Designing a minibinder against an alkaline metalloendoprotease

The target is an alkaline metalloendoprotease from Gammaproteobacteria, possibly just one domain of the enzyme. The binding site spans several strands and neighboring loops, mixing hydrophobic side chains with polar and charged ones.

Target sequence: MFVFGASSDSNRAGQDTIRDFVSGQDKIDVSAISTLSALQFVNAFSGHAGEAILNYNQSSNLGSLAIDFTGQGAGEFLVGTVGQAFAADIIV

The starting binder is a helical protein of 91 residues: SPEAEAVQLLIEFIIDDLAMYLDDKDFNALFQIDDPKEQAKKAFKLVKKAIKKAKKKGDVKKNAAKFKAGIDKLPPEFAKELKKELKKAAS

Folding the sequences together gives this model.
């Protein structure tokens, strides 16, 4: 369980990279900094609050999660993973 | 592999210290590169682009210690070049 609660990061809540992420065992919990009921997973930010981009590269085994909490069209929150995270692993 | 590890360290530096200086599209494109050597090359170019952007925004002098600490975690071949870039950007 990886919990993120840095409200001072409204500019950028990006943190470390989670180095041994195991889907189904580990969670990315952003409920402390989110006012959203759900995320909308997209391939590019469009300026709507609650959009998220979930990346994974199989050859390097690297992923990232970016979330636009306020609809500014940018990833206000950004975390990296070593290992693949899926939408079900994210707690809003 | 050493190339994949270099990519991990470069991307970690981007996430920790540089993401606010990069376009989300540029960062996301890194994850579409299948060759770890090419992925590392592209990630390194984005780090340099981010430092140049930080200079244009006037952020380098006030963040120099933070950027140097991040550079020091990278493989030596990348760190050596980036220290030169940081020194130039802070002047």
């Amino acid at each position: 369980m990886f919990v993120f609660g840095a409200s001072s990061d409204s500019n950028r809540a990006g943190q470390d990279t989670i180095r041994d992420f195991v889907s189904g065992q580990d969670k990315i919990d952003v409920s402390a900094i989110s006012t959203l009921s759900a995320l909308q997973f997209v391939n590019a930010f469009s300026g709507h609050a609650g959009e998220a981009i979930l990346n994974y590269n199989q050859s390097s085994n690297l992923g990232s999660l970016a979330i636009d909490f306020t609809g500014q069209g940018a990833g206000e929150f950004l975390v990296g993973t070593v290992g693949q995270a899926f939408a079900a692993d994210i707690i809003v | 592999s050493p190339e994949a590890e270099a990519v991990q360290l470069l991307i970690e530096f981007i996430i920790d210290d540089l993401a606010m200086y990069l376009d989300d599209k540029d960062f996301n494109a890194l994850f579409q590169i299948d060759d770890p050597k090419e992925q590392a090359k592209k990630a390194f170019k984005l780090v340099k682009k981010a430092i140049k952007k930080a200079k244009k925004k006037g952020d380098v002098k006030k963040n120099a210690a933070k950027f140097k600490a991040g550079i020091d975690k990278l493989p030596p071949e990348f760190a050596k070049e980036l220290k030169k870039e940081l020194k130039k950007a802070a002047s």

All structures and outcomes here are computed predictions, untested by experiment.

In the binder's first helix, Val7 and Gln8 rest on target Leu62, Ile15 meets target Leu78, and Glu12 forms a salt bridge with target Arg19. In the second, Phe27 lies against target Ser64 and Leu78, and Phe31 covers target Asn55, Asn57, Leu62, Gly63 and Ser64. The following loop hydrogen-bonds through its backbone to target Asn57 and Ser59. Substitutions always refer to the binder, and each variant is built on the baseline, the best design so far.

The predicted affinity conferred by Asp16→Tyr, Asn28→Val and Gln39→Leu trails the baseline's by far. No reliable binding mode emerges. Tyrosine removes a like charge near target Asp16, but valine and leucine cannot keep the side-chain hydrogen bonds to target Asn55 and Ser60, which may cost more.

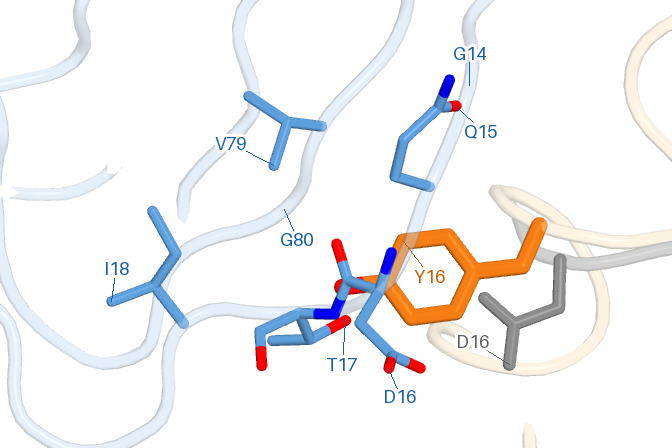
Asp16→Tyr, overlaid on the baseline pose near target Gln15, Asp16 and Thr17, with the old side chain gray, the new one orange and target residues blue. The close-ups each come from a single predicted structure, whose polar contacts are dashed; some don't hold up in repeat predictions, and the text doesn't count them.

Phe31→Thr with Ile33→Leu and Gln39→Ser is predicted to be strongly unfavorable. The binder's placement becomes uncertain. Threonine is probably too small to cover the strand surface under the ring, and serine may fall short of target Ser60.

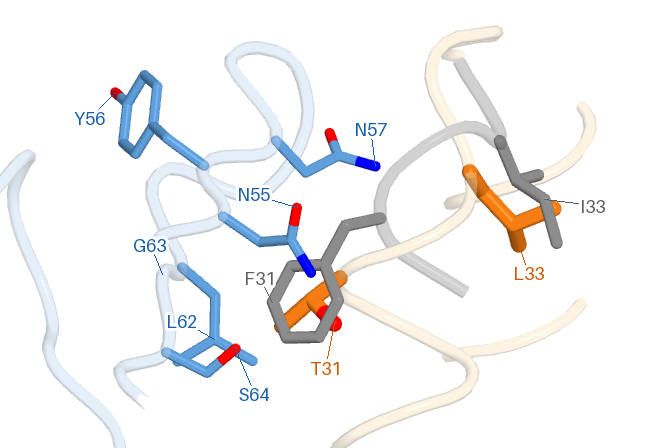
Phe31→Thr and Ile33→Leu beside target Asn55, Asn57 and Leu62.

As far as predicted binding goes, Val7→Thr, Phe31→Met and Asp34→Leu are detrimental. Threonine loses hold of target Leu62. Methionine keeps part of the ring's footprint but no longer lies against target Asn57 or Ser64. Leu34 retains the hydrogen bond to target Ser59, which needs only its backbone.

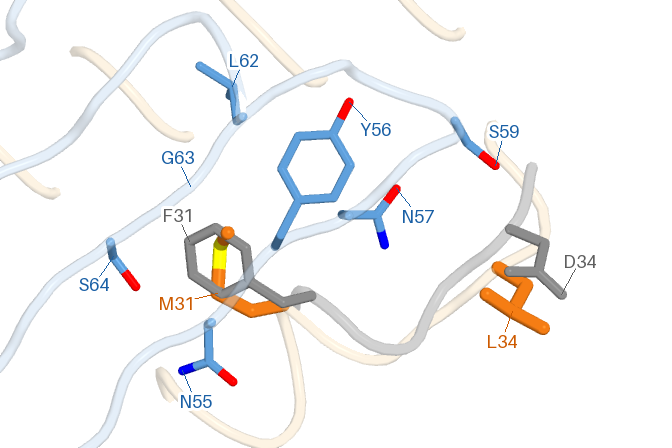
Phe31→Met and Asp34→Leu near target Asn55, Asn57, Ser59 and Leu62.

Against the baseline, Leu30→Ile, Phe31→Trp and Ile33→Leu give much weaker predicted binding. The complex has no dependable arrangement. Tryptophan is aromatic but may be too large for the space over target Gly63, though the neighboring changes could also contribute.

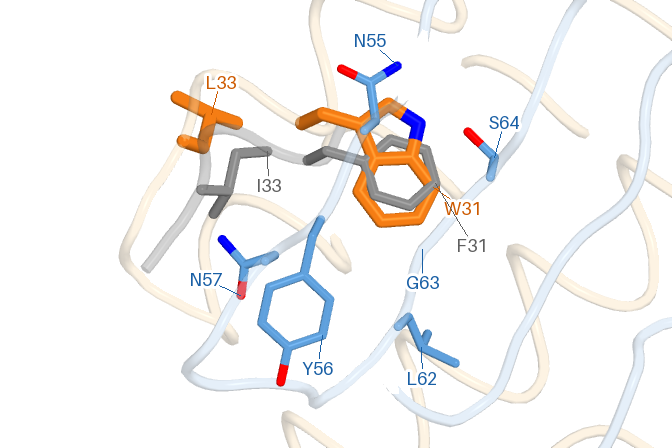
Phe31→Trp and Ile33→Leu beside target Asn57, Leu62 and Gly63.

With Asp16→Asn, Phe27→Trp and Ile33→Ser, predicted affinity falls far below the baseline's. No trustworthy pose shows why. A larger ring might crowd target Ser64 and Leu78, or serine might loosen the binder loop that bonds to target Asn57.

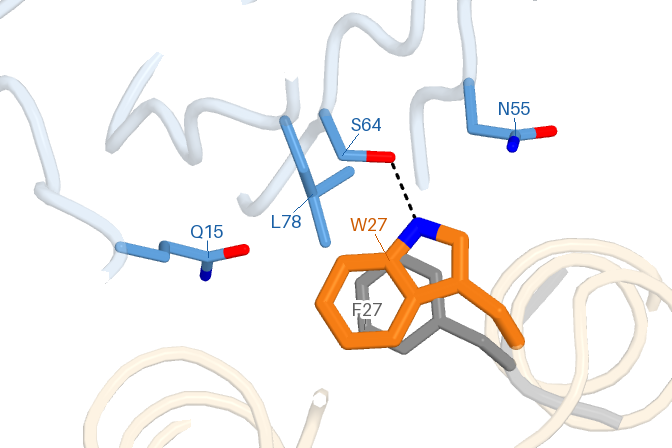
Phe27→Trp near target Asn55, Ser64 and Leu78.

Glu12→Leu, Ile15→Val and Met20→Ile are computed to be unfavorable. Leucine still lies against target Thr17, but has no charge to pair with target Arg19. Valine keeps contact with target Leu78, while position 20 loses its faint touch on target Arg12. The missing salt bridge is a plausible cause.

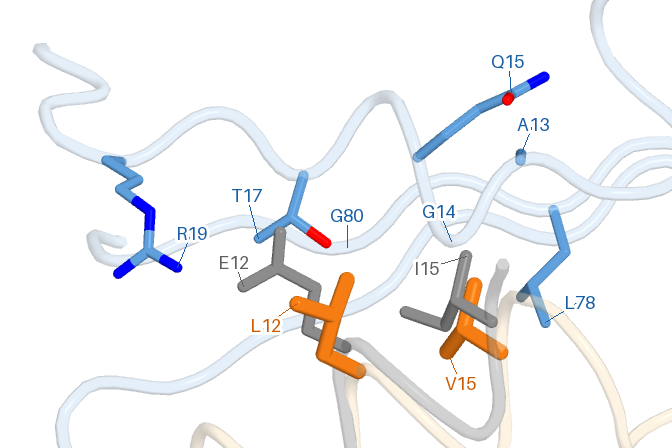
Glu12→Leu and Ile15→Val near target Thr17, Arg19 and Leu78.

For modelled binding, Ala19→Glu, Phe31→Leu and Ile33→Val are highly detrimental. The binder finds no settled position. Glutamate brings a charge near hydrophobic target Leu78, and leucine lacks the flat face that phenylalanine lays across the strands. Either could matter.

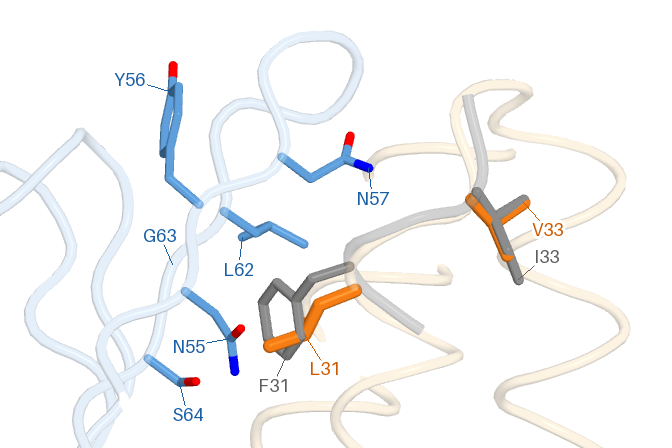
Phe31→Leu and Ile33→Val, overlaid on the baseline pose near target Asn55, Asn57 and Leu62.

Compared with the baseline, Asp16→Phe with Leu30→Lys is predicted to bind far more weakly. The pose is unresolved. As with tyrosine, a ring may suit the polar surroundings of target Asp16 poorly. Leu30 only grazes target Asn57, so lysine may instead disturb the binder's own packing.

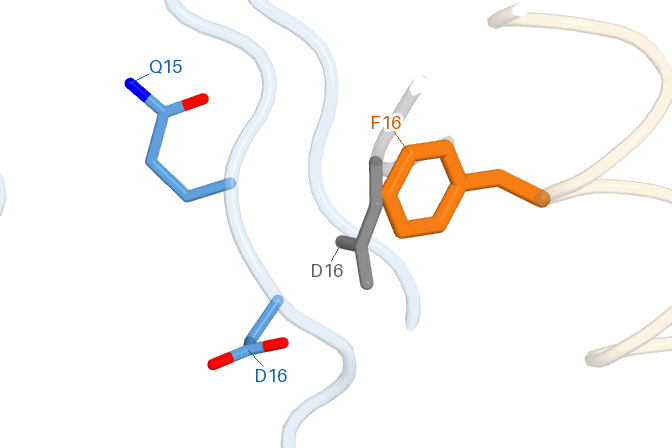
Asp16→Phe, overlaid on the baseline pose beside target Gln15 and Asp16.

The predicted affinity conferred by Met20→Leu, Leu30→Phe and Ile33→Val roughly equals the baseline's, and the variant is not kept. Leu20 settles against target Asn11 and Arg12, Phe30 brushes target Leu62, and Val33 keeps the backbone bond to target Asn57. Valine is tolerated here, which suggests that the earlier loss with Ile33→Val came from its companions.

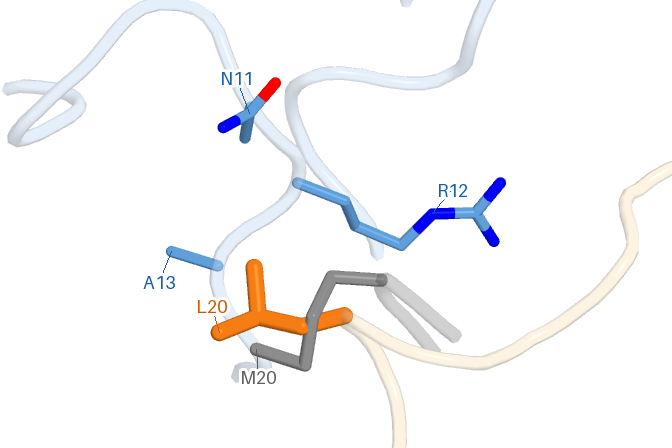
Met20→Leu beside target Asn11, Arg12 and Ala13.

Glu12→Asp, Phe31→Thr and Ile33→Glu are predicted to be very unfavorable. No convincing complex forms. Threonine again removes the ring, while glutamate puts a charge in place of a hydrophobic loop residue and aspartate shortens the reach toward target Arg19.

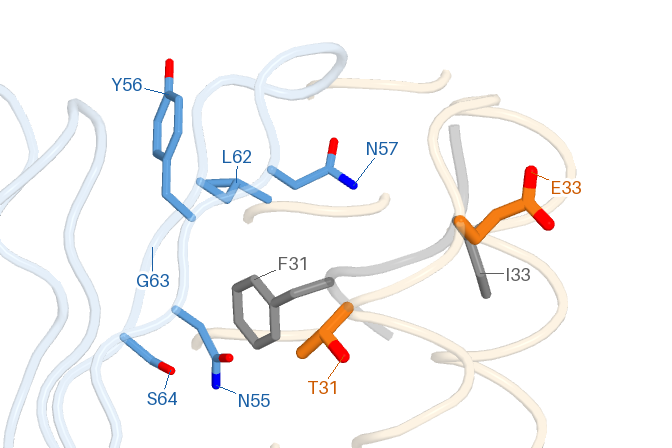
Phe31→Thr and Ile33→Glu, overlaid on the baseline pose near target Asn55, Asn57 and Leu62.

In terms of expected binding, Phe27→Arg with Gln32→Leu is severely detrimental. The docking is uncertain. Gln32 hardly meets the target, so suspicion falls on arginine, whose charge would sit beside target Leu78 and not far from target Arg12.

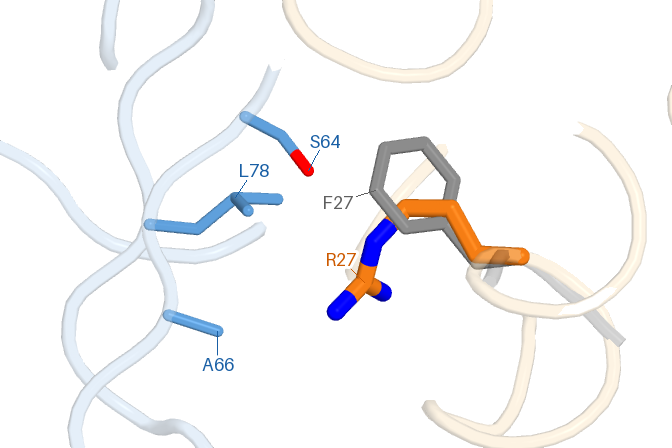
Phe27→Arg near target Ser64, Ala66 and Leu78.

Relative to the baseline, Ala4→Lys, Asp16→Asn and Pro36→Leu give stronger predicted binding, and all are carried forward. Asparagine replaces the like-charge pairing with a hydrogen bond to target Asp16. Lys4, where alanine made no lasting contact, reaches target Ser60, and Leu36 rests on target Ser59 and Ser60. Binder Val7 and Gln8 also engage Ser60, while binder Ile11 takes Val7's place on target Leu62. No single substitution can be credited, especially as Asp16→Asn also appeared in a much weaker variant.

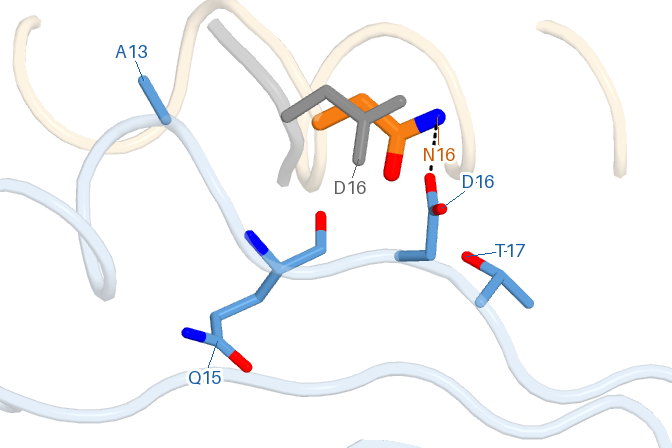
Asp16→Asn beside target Gln15, Asp16 and Thr17.

The affinity predicted for Glu12→Asp, Gln32→Lys and Gln39→Leu trails that of the new baseline. Aspartate keeps the salt bridge to target Arg19 and hydrogen-bonds to target Thr17, and position 32 stays peripheral. Leucine gives up the hydrogen bond to target Ser60, which binder Val7 also leaves, so a looser grip on that loop may be responsible.

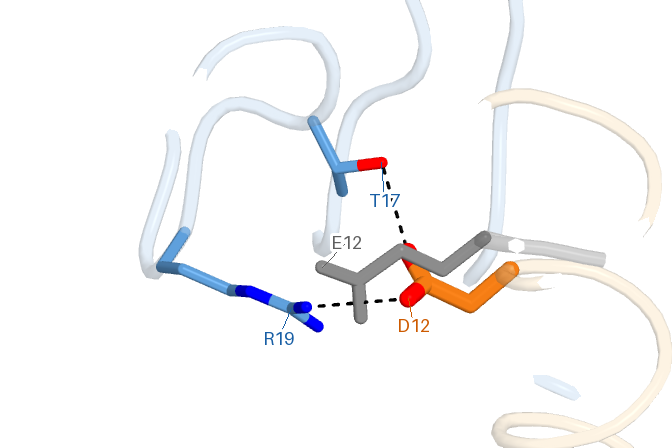
Glu12→Asp beside target Thr17 and Arg19.

Gln8→Glu, Phe31→His and Lys66→His are unfavorable in the prediction. Glu8 gains a salt bridge to target Arg19 but loses its hydrogen bond to the backbone of target Ser60. The smaller, more polar ring of His31 keeps target Asn55 and the backbone bond to Asn57, yet no longer covers Leu62, Gly63 or Ser64. Position 66 stays out of the interface.

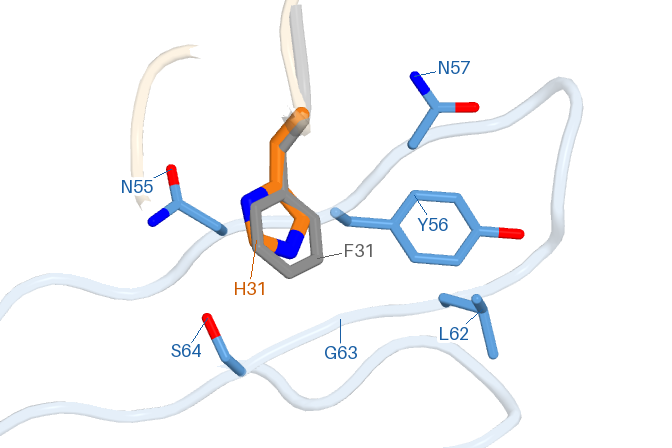
Phe31→His near target Asn55, Leu62, Gly63 and Ser64.

As far as computed binding goes, Val7→Thr with Phe31→Glu is highly detrimental. Glutamate makes hydrogen bonds to target Asn55 and Ser64 but abandons Leu62 and Gly63, and threonine only skims target Ser60. New polar bonds apparently cannot repay the lost nonpolar contact.

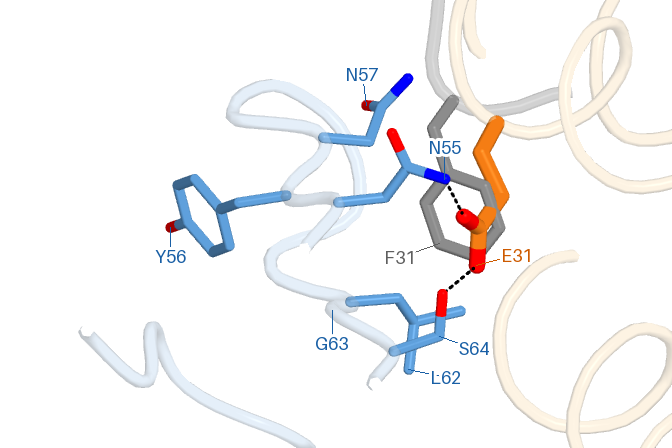
Phe31→Glu near target Asn55, Leu62 and Ser64.

Set against the baseline, Ile15→Asn with Asp24→Met is weaker in predicted binding. Isoleucine nestled against target Leu78 and Val79, whereas polar asparagine makes only glancing contacts. Methionine loses aspartate's hydrogen bond to the backbone of target Gly75 and most of its contact with target Phe45.

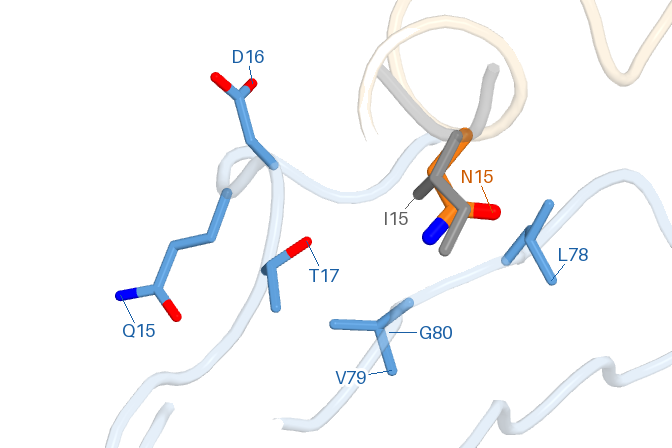
Ile15→Asn near target Thr17, Leu78, Val79 and Gly80.

The predicted affinity conferred by Met20→Gly and Phe27→Ile exceeds the baseline's, and both are carried forward. Each new residue touches the target only lightly: glycine gives up methionine's contact with target Ala13, and isoleucine loses the ring's close fit to target Ser64 and Leu78. Elsewhere, binder Ile15 gains target Gly80, Asn16 bonds to the backbone of target Thr17, and Asp24 meets target Ala74. Removing bulk may let the helices seat more closely.

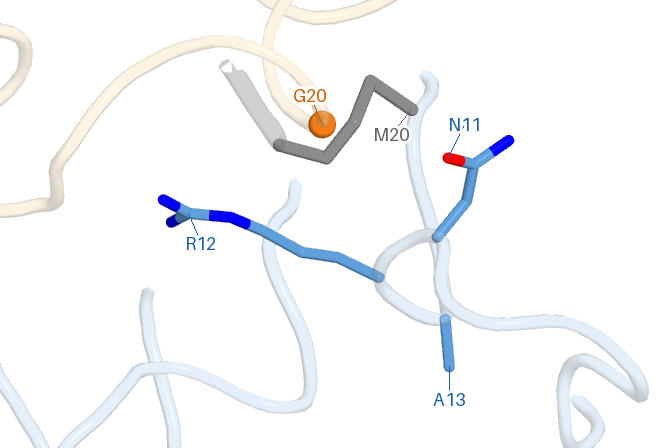
Met20→Gly beside target Asn11, Arg12 and Ala13.

Ile15→Leu with Ala19→Ile is predicted to be strongly unfavorable. Leucine keeps target Leu78 but loses Val79 and Gly80. Ile19, where alanine made only light contact, presses against target Arg12, Ala13, Gly14 and Leu78 and adds a backbone hydrogen bond to Arg12. Its bulk may prop the helix away from the strand, though the pair cannot be separated.

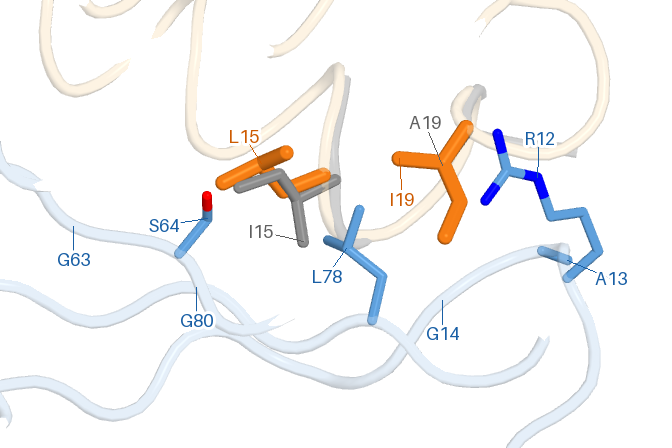
Ile15→Leu and Ala19→Ile near target Arg12, Ala13, Leu78 and Gly80.

The best design therefore carries Ala4→Lys, Asp16→Asn, Met20→Gly, Phe27→Ile and Pro36→Leu. It is predicted to bind far better than the starting design, with a confidently modelled interface.

Final sequence: SPEKEAVQLLIEFIINDLAGYLDDKDINALFQIDDLKEQAKKAFKLVKKAIKKAKKKGDVKKNAAKFKAGIDKLPPEFAKELKKELKKAAS

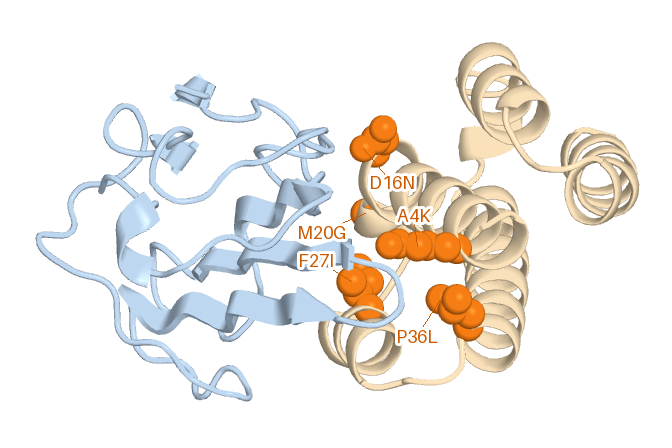
The whole final complex, with the target pale blue, the binder pale orange and side chains that differ from the start as orange spheres.

The predictions favor a binder with shape-matched nonpolar contacts on the strands: Phe31 across target Asn55, Asn57 and Leu62 to Ser64, Ile15 on target Leu78 to Gly80, and Ile11 on target Leu62. Every variant replacing Phe31 or Ile15 fares worse, although each also carries other changes.

Around these, the predictions favor polar partners: an acid at binder position 12 for target Arg19, neutral Asn16 for target Asp16 and Thr17, Asp24 for target Arg12 and the Gly75 backbone, and Asn28 for target Asn55. Binder positions 33 and 34 bond through their backbones to target Asn57 and Ser59. Target Ser60 takes hydrogen bonds from binder Gln8 and Gln39, with Lys4, Val7 and Leu36 around it.

The favored design keeps binder positions 19 and 20 small and has isoleucine at 27. The predictions argue against aromatic rings at 16, tryptophan or arginine at 27, and giving up the hydrogen bond at 39. Added contacts do not by themselves improve predicted binding, particularly when established ones are lost alongside them.